A nanobody against a Mycobacterium integrase

A leucine on one strand of the target, an integrase from Mycobacterium, offers the binder both its hydrophobic side chain and its backbone. Beside it are a strand glutamate and a helical surface bearing an asparagine, an arginine and another leucine. The binder is a nanobody (VHH) of 125 residues, numbered sequentially along the chain rather than by an antibody scheme. All structures and binding outcomes described here are computed, and none has been measured.

Target sequence, possibly one domain of the protein: MVLRNIIGRIALERGWELSLSSSVLQQYSKGDTTIKVRYLHTGAIWHAEWYRGGTRRDVGSQDPNKRDVVIAWLEE

Starting nanobody: QVQLQESGGGLVQPGGSLRLSCAASGFTDSINMVGWFRQAPGKEREFVAASIFVADKTNYADSVKGRFTISTDNAKNTVYLQMNSLNSGDTAVYYCAASLIMTSRYRRPEKYAYWGQGTQVTVSS

Here is the predicted structure of the unmutated complex.
């Protein structure tokens, strides 16, 4: 199962709604929280953001564990 | 900006099979869910099956589980519903529907923005 589908299945199971989708961006929302996941054409995550109110987190090119961080955000 | 057209309905004997098709055109790359619904005369529209693409998941109503299979042909932008072991309770107009979102509420017709005109399936003795 490709990474995008792993993330999508976890998001669905945890009650997130996919509200914006393109070949490179998937935007999930649940309550007041938004997660944006950006994929390379290879299917790897190159950047992701988490927002709630005025609070922001992200993971980018310098972070080795982007997948695990995004999964942890979806499971909070 | 998405158009859906069902086909493949008809008259069939109990125990028979039909395959319905739902051909999509327009901005089809943005579709994240496709659902099949049905409506018998005097009844409310009911959920039959859904494919949730980004989650790589299919789901079926209990009344059709094991008899119906949803599948896709991406080259043709077409979603199928294979219906086996049909009985008189399956007689209805069948609709395909599409949504640009993914939601756990995929059994709810109001979550689907685009609808076909429907195709009649009649199971008769």
């Amino acid at each position: 199962m490709v990474l995008r589908n792993i993330i999508g299945r976890i998001a669905l199971e945890r009650g997130w709604e996919l509200s914006l989708s393109s070949s490179v961006l998937q935007q999930y929302s649940k309550g007041d929280t938004t997660i944006k996941v950006r994929y390379l054409h290879t299917g790897a995550i190159w950047h992701a953001e988490w927002y709630r109110g005025g609070t922001r987190r992200d993971v980018g090119s310098q972070d080795p564990n982007k997948r695990d961080v995004v999964i942890a955000w979806l499971e909070e | 900006q998405v158009q859906l057209q069902e086909s493949g309905g008809g008259l069939v004997q109990p125990g028979g099979s039909l395959r319905l098709s739902c051909a999509a055109s327009g901005f089809t790359d943005s579709i994240n869910m496709v659902g099949w619904f049905r409506q018998a005369p005097g009844k409310e529209r009911e959920f039959v099956a859904a494919s949730i693409f980004v989650a790589d998941k299919t789901n079926y109503a209990d009344s059709v589980k094991g008899r119906f299979t949803i599948s896709t042909d991406n080259a043709k932008n077409t979603v199928y519903l294979q219906m086996n072991s049909l009985n008189s309770g399956d007689t209805a107009v069948y609709y395909c529907a599409a949504s640009l979102i993914m939601t756990s509420r995929y059994r709810r017709p109001e979550k689907y923005a685009y609808w076909g005109q429907g195709t009649q399936v009649t199971v008769s003795s």

At the start, the binder's CDR2 loop lies against the target's helical residues Asn5, Arg9 and Leu12, while CDR3 runs alongside Glu17 and Leu18, the strand leucine. CDR1 also reaches Leu18. Each trial makes one change, always in the nanobody, and is compared with the working design, meaning the best one so far.

Trial 1 makes the change A55E in CDR2, where Ala55 rests against the target's Arg9 and Leu12 and forms a backbone hydrogen bond to Arg9. The variant is far less likely to bind, by the model, and is dropped. It has no reliable placement on the target, so its contacts cannot be read. Glutamate might seem a natural partner for arginine, but there is probably too little room here for a long, charged side chain.

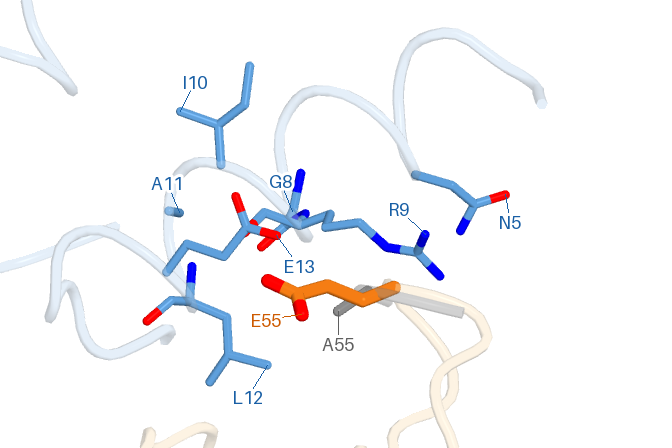
A55E laid onto the earlier design's pose near target Asn5, Arg9 and Leu12, with the old side chain gray, the new one orange and the target's residues blue. Each close-up shows one of several predicted models, with close polar atoms joined by dashes; the discussion ignores those that don't recur across predictions.

Trial 2 tries A55L, replacing the same alanine beside Arg9 and Leu12 with a larger hydrophobic residue. This is predicted to weaken binding sharply, and alanine stays. Again the model cannot settle on a bound arrangement. Since a charged and a nonpolar replacement fare alike, bulk is the likelier obstacle.

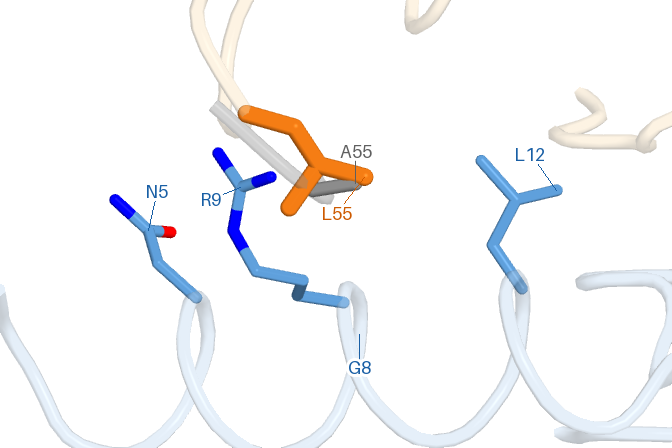
A55L with target Asn5, Gly8, Arg9 and Leu12.

Trial 3 introduces K57E in CDR2, where Lys57 only grazes the target's Arg9 and Leu12. Predicted binding is essentially unchanged, and the working design keeps lysine. Glu57 lies against both residues and forms a salt bridge with Arg9. An exposed charge pair may gain little over the interactions with water that it replaces.

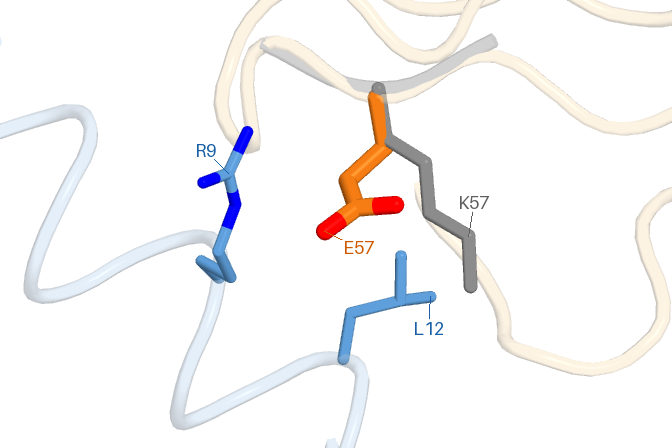
K57E with target Arg9 and Leu12.

In trial 4, T103G removes the side chain of a CDR3 threonine that leans on the target's Glu17. The change is expected to hurt and is not kept. Gly103 makes only glancing contact with Leu12, Trp16 and Glu17, and the binder's neighbouring Met102 loses touch with Ala11. Lost packing and a more flexible loop could both contribute.

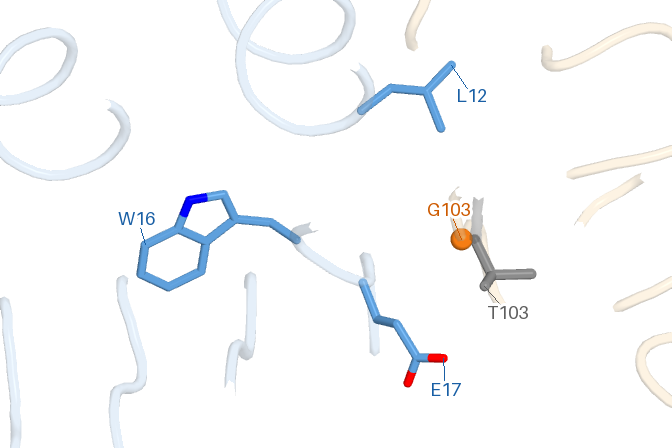
T103G with target Leu12, Trp16 and Glu17.

Trial 5 tests F53I in CDR2, at a phenylalanine that has only marginal contact with the target's Asn5. The predicted effect is neutral, so phenylalanine remains. Ile53 is just as remote from the target, although the binder's Ile52 now meets Leu12. The side chain at position 53 seems to contribute little directly.

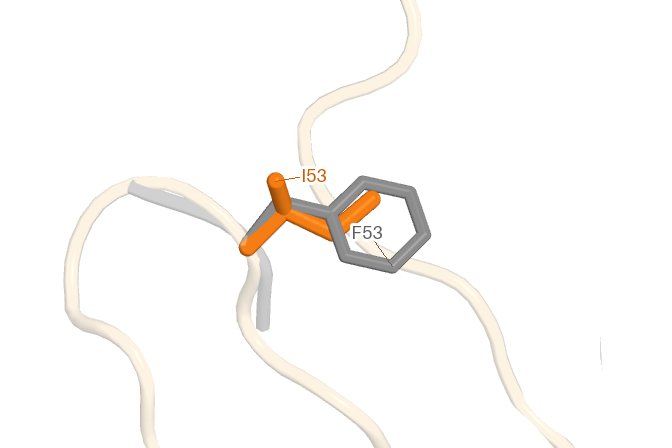
F53I, with no target residue close enough to be drawn.

Trial 6 makes V54T in CDR2. Val54 sits against the target's Leu18 and hydrogen bonds to Asn5 through its backbone. By the model, the variant is about as likely to bind as the working design, which keeps valine. Threonine has nearly the same shape and preserves both interactions. Nearby, the binder's Met102 gains contact with Gly8 but leaves Ala11 and Tyr28, a rearrangement with no evident net benefit.

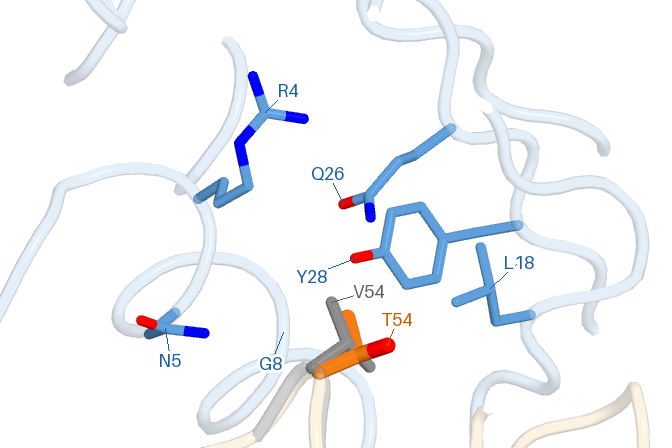
V54T with target Asn5, Gly8, Leu18 and Tyr28.

Trial 7 reverses a charge in CDR2 with D56K. Asp56 touches the target's Asn5 and makes a backbone hydrogen bond to Arg9. The change is expected neither to help nor to hurt, and it is set aside. Lys56 preserves both interactions and also reaches Met1. The bond to Arg9 needs no particular side chain, which may explain the tolerance.

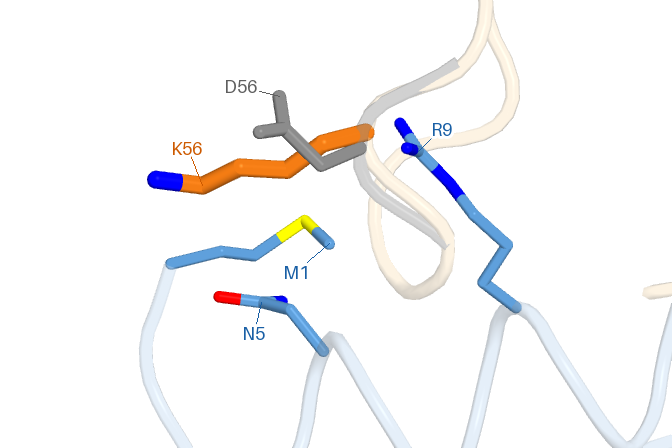
D56K with target Met1, Asn5 and Arg9.

Trial 8 turns to CDR1 with N32L, at an asparagine lying against the target's Leu18. The change is predicted to strengthen binding and enters the working design. Leu32 contacts Ser21 as well as Leu18. Elsewhere, the binder's Ile52 meets Leu12 and Ile101 meets Ser19, while Met102 loses contact with Tyr28. A nonpolar side chain probably covers Leu18 better than an amide, which is costly to shield from water.

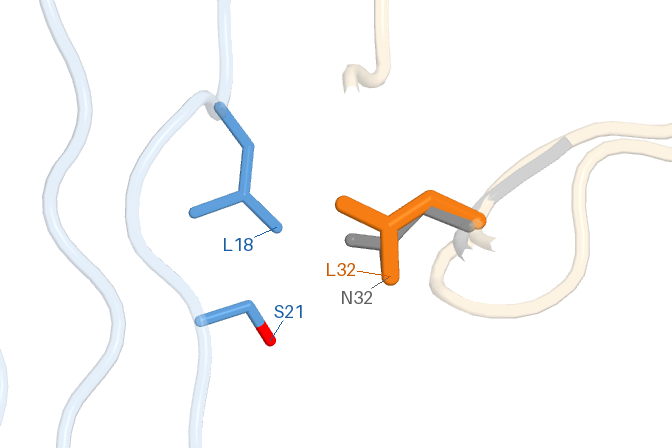
N32L with target Leu18 and Ser21.

Trial 9 places S104P in CDR3, where Ser104 just brushes the target's Leu12 and Gly15. The predicted effect is positive, and the change is carried forward with N32L. Pro104 settles against Leu12, Gly15 and Trp16, where the target's helix gives way to a loop. Its ring supplies nonpolar surface and may also hold CDR3 in a shape that suits this corner.

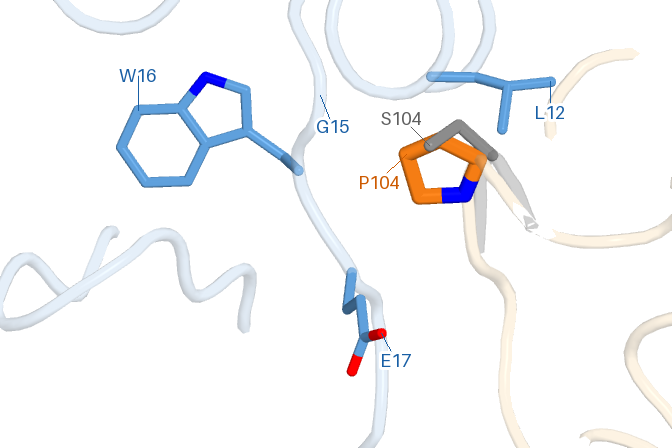
S104P with target Leu12, Gly15, Trp16 and Glu17.

Trial 10 examines M102T in CDR3. In the current model of the working design, Met102 reaches the target's Leu12, Leu18 and, once more, Tyr28, and its backbone hydrogen bonds to that of Leu18. The change is predicted to diminish binding greatly, so methionine stays. Thr102 retains the backbone bond but none of the packing. A short, polar side chain apparently cannot fill the hydrophobic space between helix and strand, and the bond alone does not compensate.

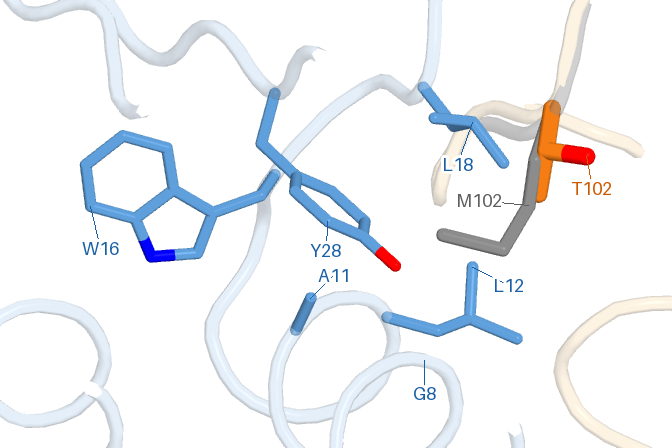
M102T with target Leu12, Leu18 and Tyr28.

Trial 11 makes A55P, at the alanine that touches the target's Arg9 and Leu12 and bonds to Arg9 through its backbone. The predicted effect is strongly negative, and the change is discarded. Pro55 lies against Gly8, Arg9 and Leu12, but the hydrogen bond is gone. The binder also loses the Val54 backbone bond to Asn5 and the Ile52 contact with Leu12. The ring probably distorts a closely fitted turn, consistent with a position that has little room for more than alanine.

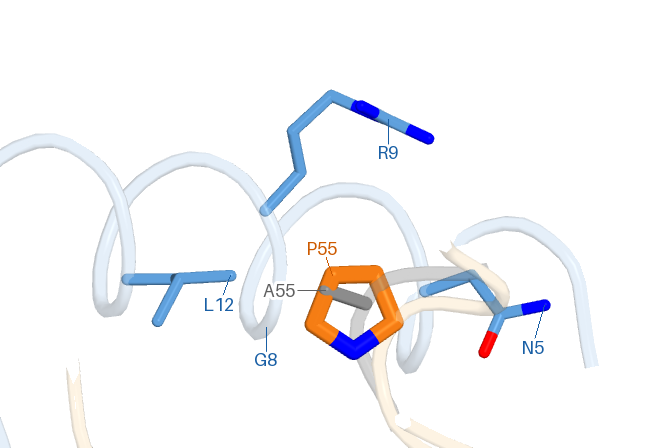
A55P with target Asn5, Gly8, Arg9 and Leu12.

In trial 12, M102H puts histidine in place of the methionine that contacts the target's Leu12, Leu18 and Tyr28. The model finds this variant much less likely to bind, and methionine is retained. No dependable pose emerges from which to read contacts. Taken with the threonine result, this suggests that the space calls for a flexible, nonpolar chain, which a rigid polar ring cannot imitate.

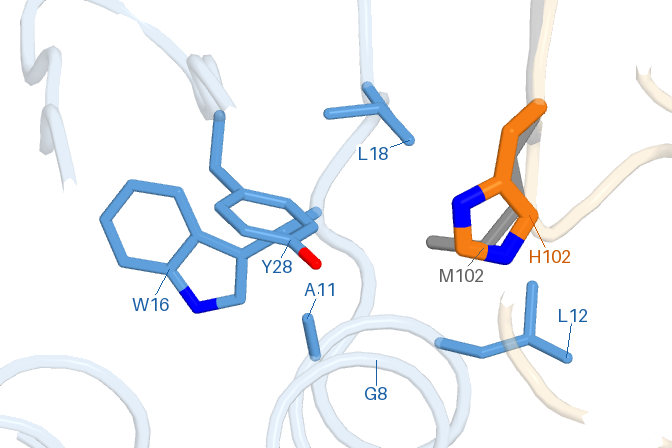
M102H with target Leu12, Leu18 and Tyr28.

Trial 13 tests Y106H in CDR3, where Tyr106 rests on the target's Leu12 in the working design. Binding is predicted to weaken, and tyrosine stays. His106 makes no consistent contact with the target. Its smaller, more polar ring is presumably a poorer cover for the leucine.

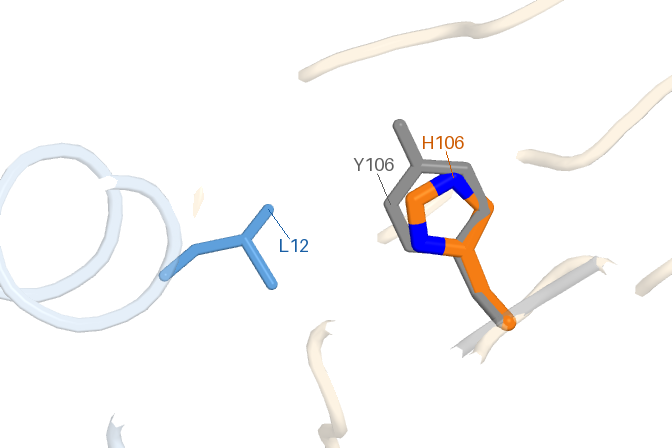
Y106H with target Leu12.

Trial 14 repeats V54T, now in a design carrying N32L and S104P. Val54 still touches the target's Leu18 and makes its backbone hydrogen bond to Asn5. This time the change is predicted to boost binding greatly, and it joins the working design. Thr54 keeps the Leu18 contact and gives up the bond, while the binder's Asp56 gains a hydrogen bond to Asn5. Met102 picks up Gly8, and Ala55 loses Leu12.

These shifts suggest that CDR2 reseats slightly, though they do not fully explain the size of the predicted gain. The contrast with trial 6 implies that threonine's value depends on Leu32, Pro104 or both, and no variant separates these possibilities.

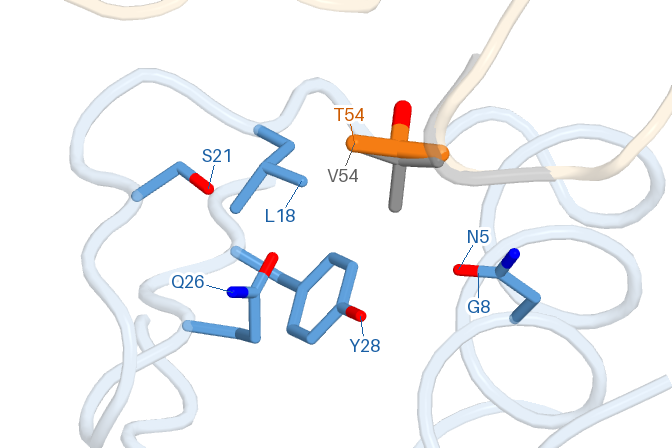
V54T with target Asn5, Gly8, Leu18 and Ser21.

Trial 15 follows with T54L, replacing the threonine that lies against the target's Leu18. The predicted effect is negative, so threonine remains. Leu54 leaves Leu18 for Arg4 and Gly8 and restores the backbone bond to Asn5. The binder's Ile101 gains contact with Glu17, but Asp56 loses its packing with Met1 and Asn5 and its hydrogen bond to Asn5. The longer side chain seems to displace the loop, whereas compact valine and threonine both stay on Leu18.

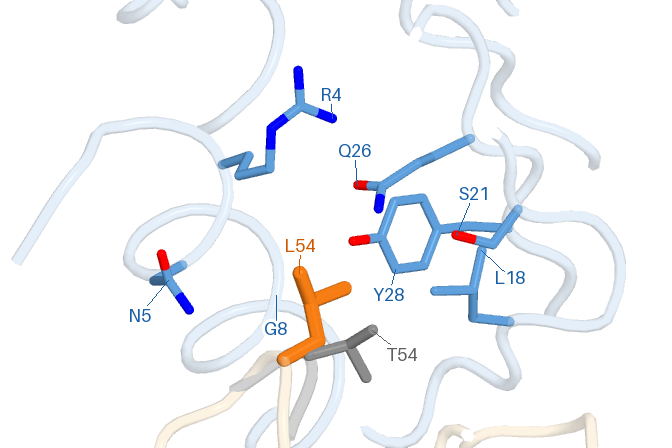
T54L with target Arg4, Asn5, Gly8 and Leu18.

Trial 16 makes Y106F, removing the hydroxyl from the tyrosine that covers the target's Leu12. Predicted binding hardly moves, and the working design keeps tyrosine. Phe106 rests on Leu12 too. Together with the histidine result, this points to the large hydrophobic ring as the useful feature, with the hydroxyl dispensable.

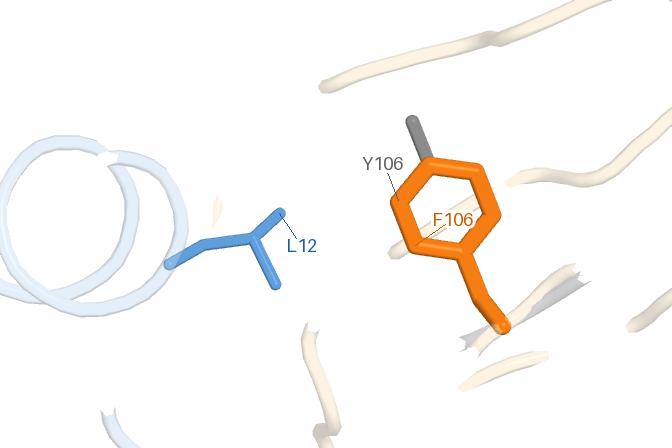
Y106F with target Leu12.

The best design overall carries N32L, V54T and S104P. By the model, it is far more likely to bind than the starting nanobody, and its interface is predicted with confidence.

Final nanobody: QVQLQESGGGLVQPGGSLRLSCAASGFTDSILMVGWFRQAPGKEREFVAASIFTADKTNYADSVKGRFTISTDNAKNTVYLQMNSLNSGDTAVYYCAASLIMTPRYRRPEKYAYWGQGTQVTVSS

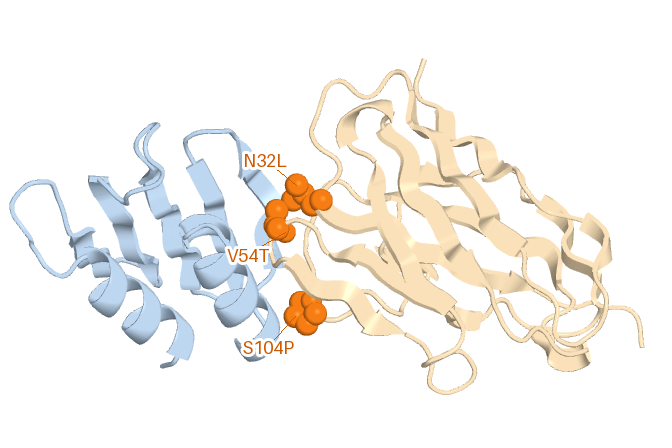
The whole final complex, with the target pale blue, the binder pale orange and the side chains that differ from the start shown as orange spheres.

The predictions favor a binder that covers the target's Leu12 and Leu18 with well-fitted, largely nonpolar side chains. The binder's Met102 is central, touching both while pairing with the Leu18 backbone. Around Leu18, the preferred residues are leucine at binder position 32 and, in this final setting, threonine at 54. Around Leu12, they are proline at 104 and tyrosine or phenylalanine at 106, with Ile52 alongside.

Polar contacts border this core. The backbones of the binder's Ala55 and Asp56 hold the target's Arg9, and Asp56 also bonds to Asn5. The target's Glu17 takes a hydrogen bond from Thr103 and a salt bridge from Lys111, though the worth of these bonds is not tested separately. The changes tried at binder positions 53, 56 and 57 make little predicted difference on the starting design, even when they add a salt bridge. The predictions argue most strongly against enlarging or constraining Ala55 and against a short or polar replacement for Met102, and also against leucine at 54, glycine at 103 and histidine at 106.